The target was a cyanobacterial DUF760 domain-containing protein, or possibly one domain of it: MTEEQEQRARKYLDLIQKLFACPNGQEPEVLDAHMELIDAGLVSMMMQVATSMAHQDNPDGAKFMIFIARELSKQLGLYPQMFDQEAEAEAPAQ

The starting binder was an antibody Fv: VH: QVQLVQSGAEVKKPGASVKVSCKAFGYTDLFYLIHWVRQAPGQGLEWVGWIFPNNGDTRYAQKFQGRVTMTRDTSISTAYMELSRLRSDDTAVYYCAREVKIPGTVKYSWGQGTMVTVSS VL: DIQMTQSPSSVSASVGDRVTIACQASQYISSYLNWYQQRPGKAPQLLIYKASNLQSGVPSRFSGSGSGTDFTLTINSLQPEDFATYYCQQFSNIPYTFGGGTKLEIK

Co-folded model of the target and the binder:
């Protein structure tokens, strides 16, 4: 992994940490402040974090991360590629 | 199910410090907030601050800035709140509360509270 | 700091009554307001998050409304277990200030 790839991965993780630390309902504002990081790489990192959370007995955190990842994937036009074999999201999106 | 167990009641003199602990059971993940909220006898609720155990980030109410320090020990799933230079109006029950994000809402789990009495 | 003014400070009501509790913020807070119930000697419990979203397990007789600076908690058809103290809390800006509380007493 190159130094640039490691740096990008760190930026993704920092953004994910901000999403968990911000007041509930302010996640869109956090994402809007980091538009340059919103890409397929971020979605992939979110899914990796969600998997780790599920294995560490944090199913609620995993569900939250998957929910955000699905919403971003839809906005990026990635949904058919990344979630093609999964049913519609179970959590309300309102 | 996550349960929060706080340290026992404390009696302190003015000018001393107190450190209240909040241990989480049944959880090893660090992606949640721990809020600290206090309540003086017969009074309302007052937010003290929060800590994010994942990276140790904190936010304090300005009123407590310089007197409060929130820390955590991730190896034992425990958060701490230390309040220094105690005075009689710091007498209160101190609660920790764990906030976990879920789609569309949050879940809260509350500790049982720790009574801190400051008297001469 | 954002001041949260809660009214009334106490209310006396009977089982079956409808009760409305008001909460006013000193600044615009969008919908970033929670409602809590606290029984004597117990930790608070979240009833309503973000002005109007009822928490899982909270009876449908509870509802929240409002946005901006003026918010309302409504309890329809009071039950014996509803006699407690109720707090609003803003979470728009730190410190996340609470209202002064409304004690709901049996008449």
């Amino acid at each position: 992994m190159t130094e640039e790839q490691e740096q990008r991965a760190r930026k993704y993780l920092d953004l994910i940490q901000k999403l968990f630390a911000c007041p509930n309902g302010q996640e869109p504002e956090v994402l809007d402040a980091h538009m340059e990081l919103i890409d397929a790489g971020l979605v992939s990192m979110m899914m990796q974090v969600a998997t780790s959370m599920a294995h560490q007995d944090n199913p609620d955190g995993a569900k939250f991360m998957i929910f955000i990842a699905r919403e971003l994937s839809k906005q990026l036009g990635l949904y058919p590629q990344m979630f093609d074999q999964e049913a519609e999201a179970e959590a309300p999106a309102q | 199910q996550v349960q929060l167990v706080q340290s026992g009641a404390e009696v302190k003199k003015p000018g001393a410090s107190v450190k209240v602990s909040c241990k989480a059971f049944g959880y090893t993940d660090l992606f949640y907030l721990i809020h600290w909220v206090r309540q003086a006898p017969g009074q309302g609720l007052e937010w003290v601050g929060w800590i994010f155990p994942n990276n140790g980030d904190t936010r304090y109410a300005q009123k407590f800035q310089g007197r409060v320090t929130m820390t955590r020990d991730t190896s034992i799933s425990t958060a701490y709140m230390e309040l220094s230079r105690l005075r009689s109006d710091d007498t209160a029950v101190y609660y920790c509360a764990r906030e976990v994000k879920i789609p569309g809402t949050v879940k809260y789990s509350w500790g049982q509270g720790t009574m801190v009495t400051v008297s001469s | 700091d954002i001041q949260m003014t809660q009214s009334p400070s106490s209310v006396s009501a009977s089982v079956g009554d409808r009760v409305t509790i008001a909460c006013q913020a000193s600044q615009y807070i969008s919908s970033y307001l929670n409602w809590y119930q606290q029984r004597p000697g117990k930790a608070p419990q979240l009833l309503i998050y973000k002005a109007s979203n009822l928490q899982s397990g909270v009876p449908s007789r509870f509802s929240g409304s409002g946005s901006g600076t003026d918010f309302t908690l409504t309890i329809n058809s009071l039950q014996p277990e509803d006699f407690a103290t109720y707090y609003c809390q803003q979470f728009s800006n730190i410190p996340y200030t609470f209202g002064g509380g409304t004690k709901l007493e049996i008449k």

The site spanned two helical stretches of the target, one bearing Gln17, Phe20 and Ala21, the other Asp60, Lys63, Phe64 and Phe67. It also took in the Cys22–Gln26 loop, the adjoining Glu27, and a patch around Met53, Gln56 and Asn58. Target residues appear without a prefix, while H: and L: mark the antibody's heavy and light chains, each numbered sequentially. All structures and outcomes here were computed, and none was measured.

The first variant put histidine in place of H:Lys101, a CDR-H3 residue that formed a salt bridge with Glu27, hydrogen-bonded to the backbone of Leu19 and Cys22, and lay against Phe20, Cys22, Asn24 and Phe64. It was predicted to bind far worse than the start. No reliable pose emerged, but histidine, shorter and mostly neutral, probably could not replace lysine's reach and charge.

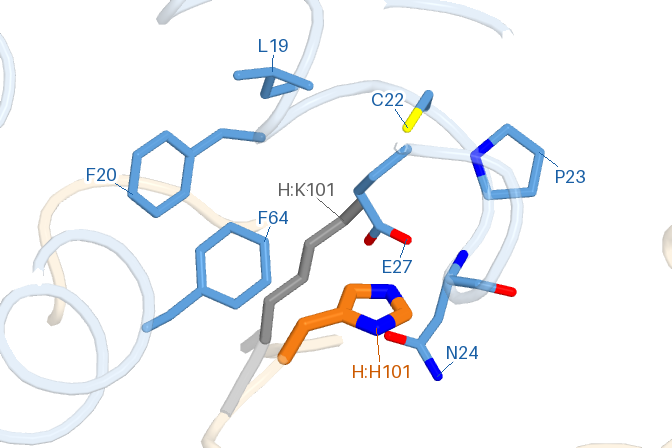
Histidine (orange) in place of H:Lys101 (gray), overlaid on the earlier pose, with target residues including Leu19, Cys22 and Glu27 in blue. The close-ups each come from a single predicted structure, whose polar contacts are dashed; only those that persist from model to model count as bonds in the text.

Next came valine in place of H:Asp29 in CDR-H1, which touched Asn58 and hydrogen-bonded to it. Computed binding went down, and the antibody could not be placed with confidence. Valine's nonpolar side chain may have been a poor partner for the amide of Asn58.

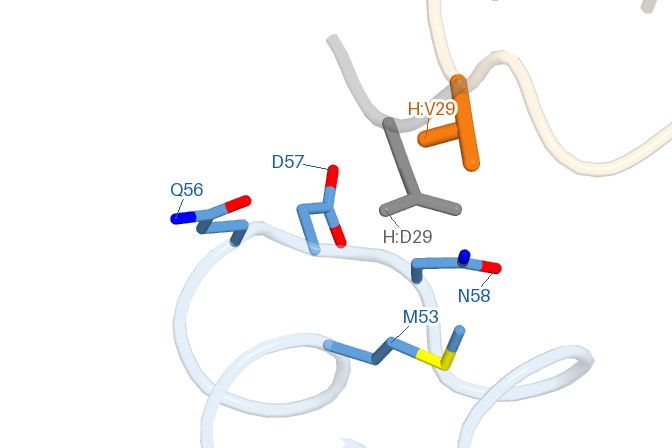
Valine in place of H:Asp29, near Gln56, Asp57 and Asn58.

In CDR-H2, histidine was tried in place of H:Phe52, whose ring rested on Gln17, Phe20 and Ala21. The swap was predicted to be very harmful. The new contacts were uncertain, though a smaller, more polar ring plausibly suited this largely hydrophobic surface less well.

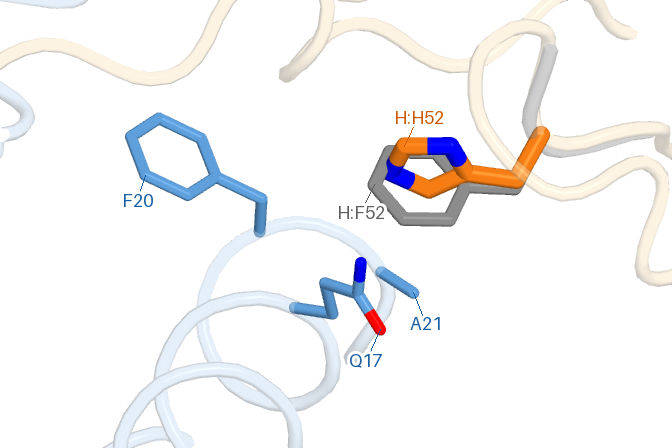
Histidine in place of H:Phe52, overlaid on the earlier pose beside Gln17, Phe20 and Ala21.

Arginine then went in place of L:Tyr32, which lay along Gly25 and Gln26 and hydrogen-bonded to the Gly25 backbone. This variant was predicted to bind worse and gave no dependable pose. A flat ring may cover the exposed backbone at a glycine better than a flexible, charged chain does.

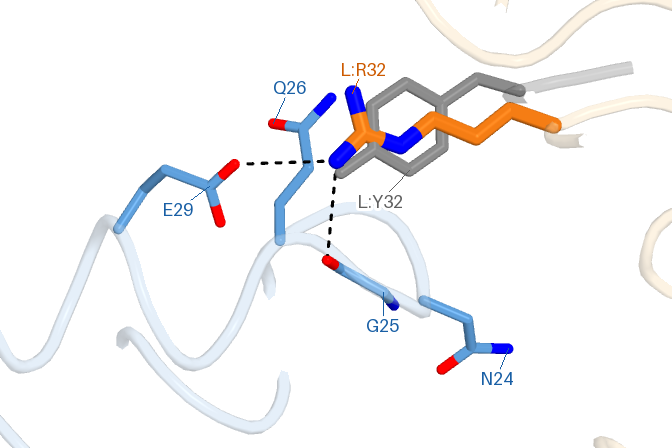
Arginine in place of L:Tyr32, with Asn24, Gly25, Gln26 and Glu29.

Another variant carried leucine in place of H:Trp50, which only grazed Ala21. Computed binding fell, with no trustworthy pose. So slight a contact did not explain the loss, although the tryptophan might have supported neighboring antibody loops.

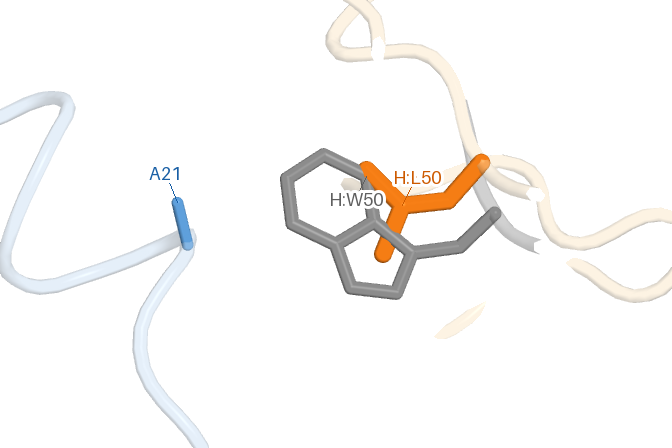
Leucine in place of H:Trp50, near Ala21.

Still on the starting design, tyrosine was put in place of L:Phe91, a CDR-L3 residue that sat against Pro23. Computed binding went up sharply, and this variant became the running best. The tyrosine touched Asn24 as well as Pro23. Elsewhere, H:Asp29 gained contact with Gln56, and H:Asn55 met Gln17 and hydrogen-bonded to it. The added hydroxyl probably suited the polar loop while the ring kept its place on proline, and the distant gains suggested a small resettling of the interface.

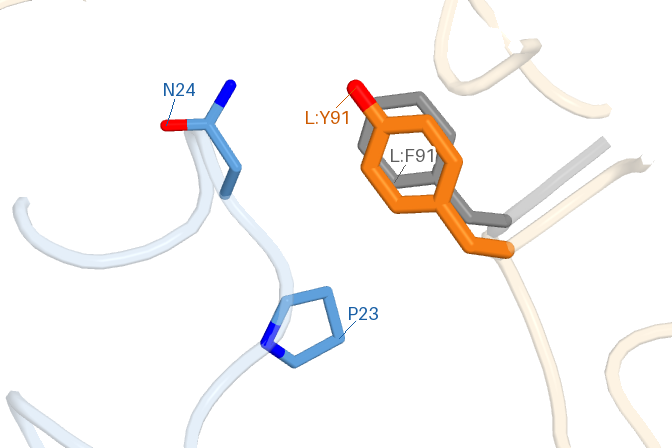
Tyrosine in place of L:Phe91, beside Pro23 and Asn24.

With L:Tyr91 carried forward, phenylalanine went in place of H:Pro103, which nestled against Lys63, Phe64 and Phe67. The variant was predicted to bind far worse. The new ring touched only Lys63. The light chain gained hydrogen bonds to Glu29 and the Asn24 backbone, plus contact with Gly25, but H:Tyr27 left Asn58, H:Asp29 left Gln56, and H:Asn55 lost its hydrogen bond to Gln17. In this background, the bulkier residue may have shifted the antibody at the heavy chain's expense.

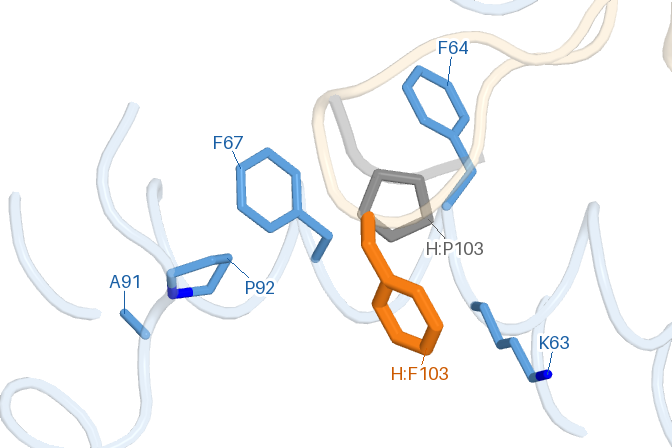
Phenylalanine in place of H:Pro103, with target residues including Lys63, Phe64 and Phe67.

The next swap was serine in place of H:Asp29, which now touched Gln56 in addition to contacting and hydrogen-bonding to Asn58. Computed binding dropped steeply. Serine kept both interactions with Asn58 but missed Gln56, and H:Asn55 no longer rested on Gln17. A hydrogen bond to Asn58 was apparently not all that aspartate supplied.

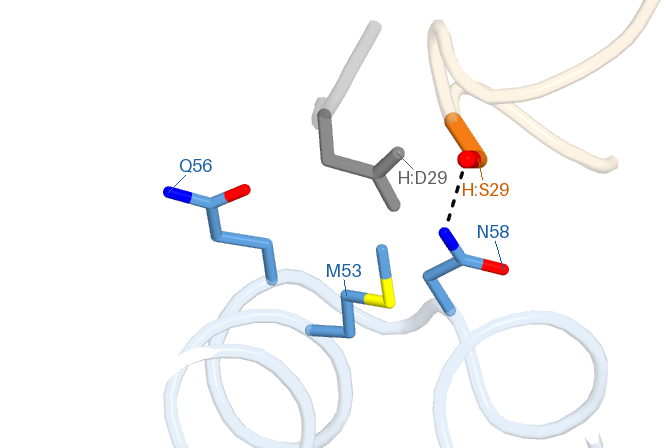
Serine in place of H:Asp29, with Met53, Gln56 and Asn58.

Serine was also tried in place of H:Ile102, which leaned on Asp60. This swap was predicted to be helpful and joined L:Tyr91 in the running best. Serine kept the contact and added a hydrogen bond to Asp60. A small hydrogen-bond donor was likely a better neighbor for a carboxylate than a hydrocarbon side chain had been.

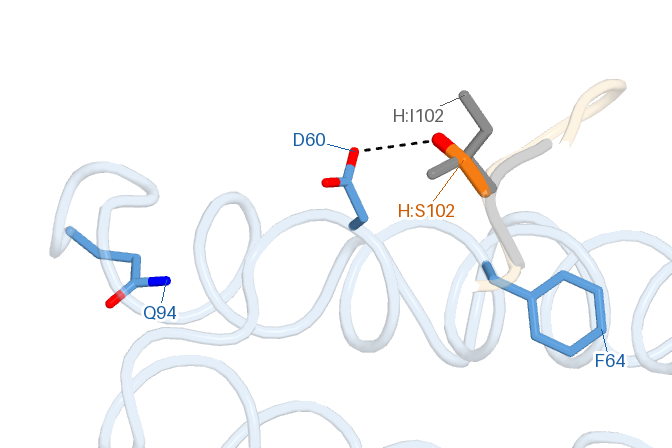
Serine in place of H:Ile102, with Asp60, Phe64 and Gln94.

On that design, histidine went in place of H:Asp29, which now made a backbone-to-backbone hydrogen bond with Gln56 alongside its Asn58 interactions. The variant was predicted to bind worse. Histidine held on to Asn58, but both it and H:Thr28 lost their hydrogen bonds to Gln56, while H:Val100 gained contact with Asp60. Taken with valine and serine, this suggested that aspartate's size and charge helped seat CDR-H1 against Gln56.

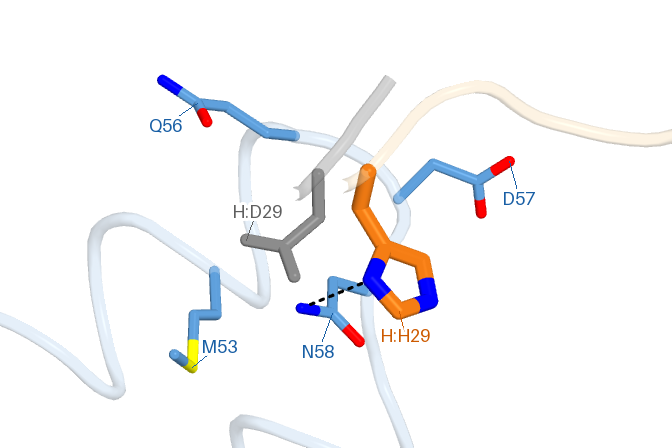
Histidine in place of H:Asp29, near Gln56, Asp57 and Asn58.

Leucine was then put in place of H:Lys101, which still engaged Glu27, the Leu19 and Cys22 backbone, Phe20 and Phe64. Computed binding fell a long way, leaving no credible pose. Leucine could imitate lysine's hydrocarbon stem but not its charged tip, so, as with histidine, the missing ammonium group was the likely cause.

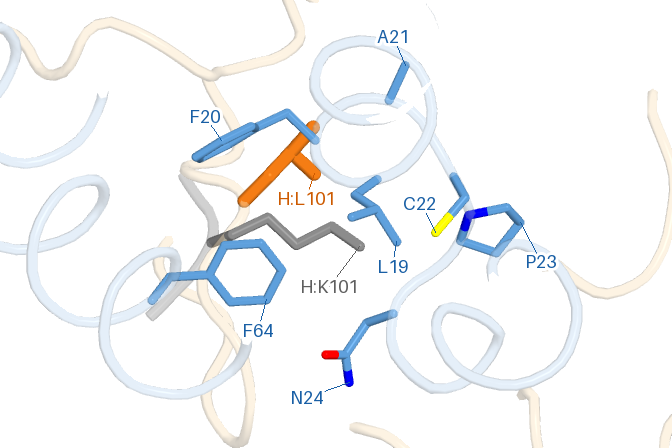
Leucine in place of H:Lys101, overlaid on the earlier pose near Leu19, Phe20, Cys22 and Phe64.

In CDR-L3, threonine went in place of L:Ser92, which only brushed Gln26. The swap was predicted to be harmless but brought no clear gain and was not kept. Threonine's contact with Gln26 was just as faint, so its extra methyl group presumably had little to act on.

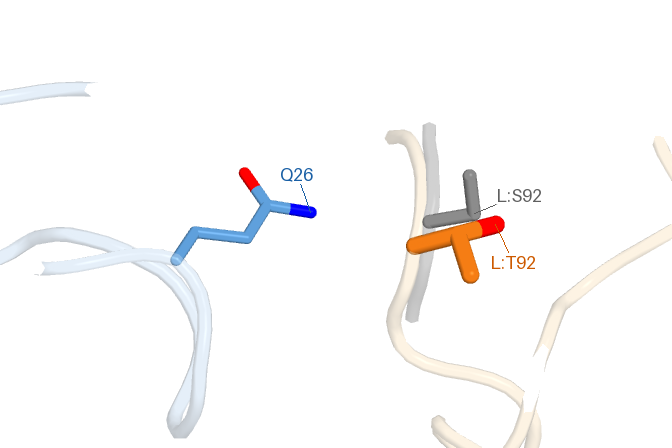
Threonine in place of L:Ser92, near Gln26.

Valine was tried in place of H:Phe31, whose ring pressed against Gln17, Phe20 and Met53. This variant was predicted to bind much worse. Its pose was unresolved, but valine was probably too short to span the same patch.

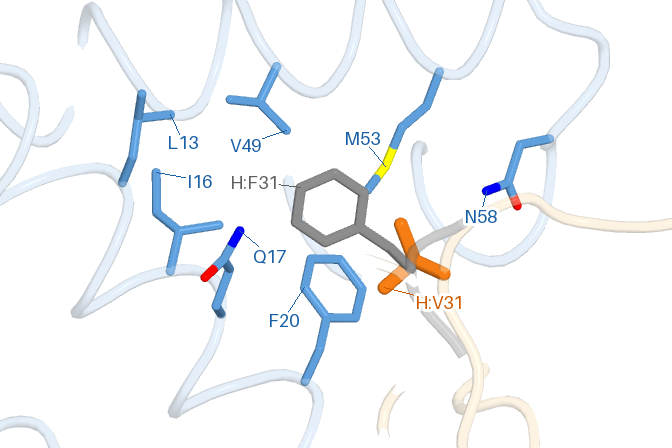
Valine in place of H:Phe31, with target residues including Gln17, Phe20 and Met53.

Phenylalanine in place of H:Pro103 came up again, now beside H:Ser102, with the proline still contacting Lys63, Phe64 and Phe67. Computed binding was about unchanged, and proline stayed. This time the ring reached Phe67 as well as Lys63. Since the two backgrounds differed only at H:102, the neighboring serine may have given the loop room or anchorage to accommodate it.

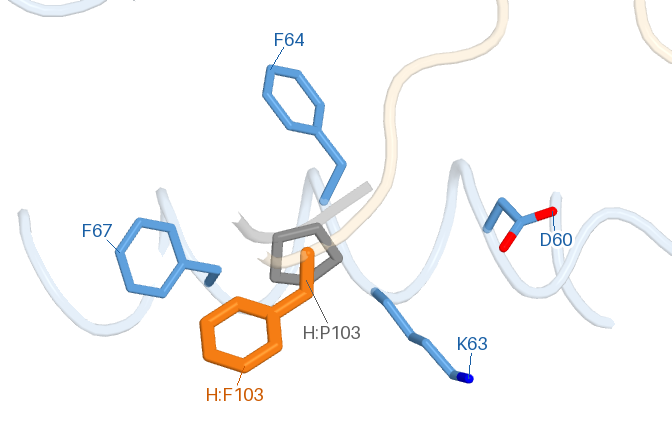
Phenylalanine in place of H:Pro103, with Asp60, Lys63, Phe64 and Phe67.

Another variant had serine in place of H:Asn55, which lay against Gln17. The swap was predicted to be harmful. Serine scarcely reached Gln17, and H:Tyr27 lost contact with Asn58. The shorter side chain probably left this part of the interface less well supported.

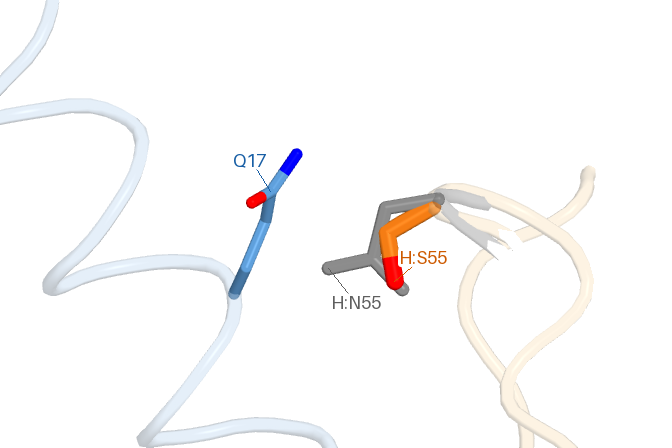
Serine in place of H:Asn55, near Gln17.

Methionine went in place of H:Val100, which had only glancing contact with Asn58, Asp60 and Gly61. Computed binding held roughly steady, and the running best stood. Methionine merely skimmed Asn58 and Asp60, suggesting that its extra length found nothing useful to fill.

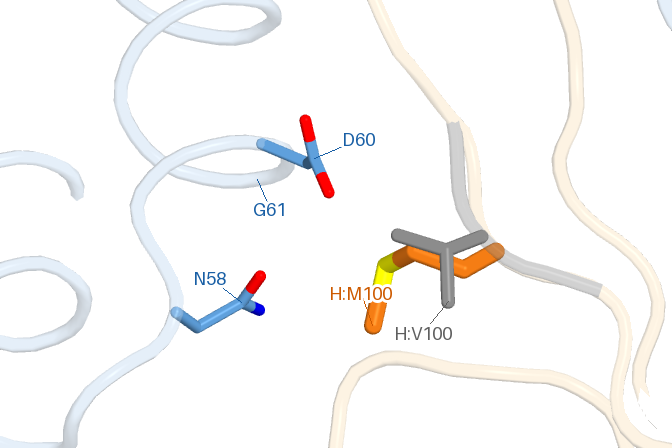
Methionine in place of H:Val100, with Asn58, Asp60 and Gly61.

The best design overall carried tyrosine in place of L:Phe91 and serine in place of H:Ile102. It was predicted to bind far better than the start, with moderate confidence in the modelled interface.

Its sequence was: VH: QVQLVQSGAEVKKPGASVKVSCKAFGYTDLFYLIHWVRQAPGQGLEWVGWIFPNNGDTRYAQKFQGRVTMTRDTSISTAYMELSRLRSDDTAVYYCAREVKSPGTVKYSWGQGTMVTVSS VL: DIQMTQSPSSVSASVGDRVTIACQASQYISSYLNWYQQRPGKAPQLLIYKASNLQSGVPSRFSGSGSGTDFTLTINSLQPEDFATYYCQQYSNIPYTFGGGTKLEIK

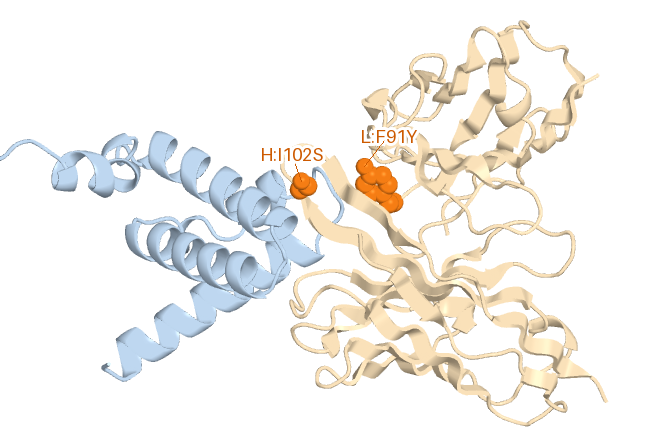
The whole final complex, with the target in pale blue, the antibody in pale orange, and the L:Tyr91 and H:Ser102 side chains as orange spheres.

For this target, the predictions favored aromatic rings at H:31 and H:52 over the Phe20 patch, and lysine at H:101 to reach Glu27 and the backbone of Leu19 and Cys22. Along the target's loop they favored tyrosines at L:32 and L:91, which in the final model hydrogen-bonded to the backbone of Gly25 and Asn24, respectively. Polar sites were best served by polar partners: aspartate at H:29 for Gln56 and Asn58, asparagine at H:55 for Gln17, and serine at H:102 for Asp60, which also formed a salt bridge with the unvaried H:Lys107.

The predictions argued against shrinking the heavy-chain aromatics, including H:Trp50, removing the charge at H:101, or putting arginine at L:32. Proline was the safer choice at H:103, where tolerance of bulk depended on its neighbor, and the larger side chains tried at L:92 and H:100 added nothing. Both predicted gains came from placing a hydroxyl group where an existing contact lay close to a polar group on the target.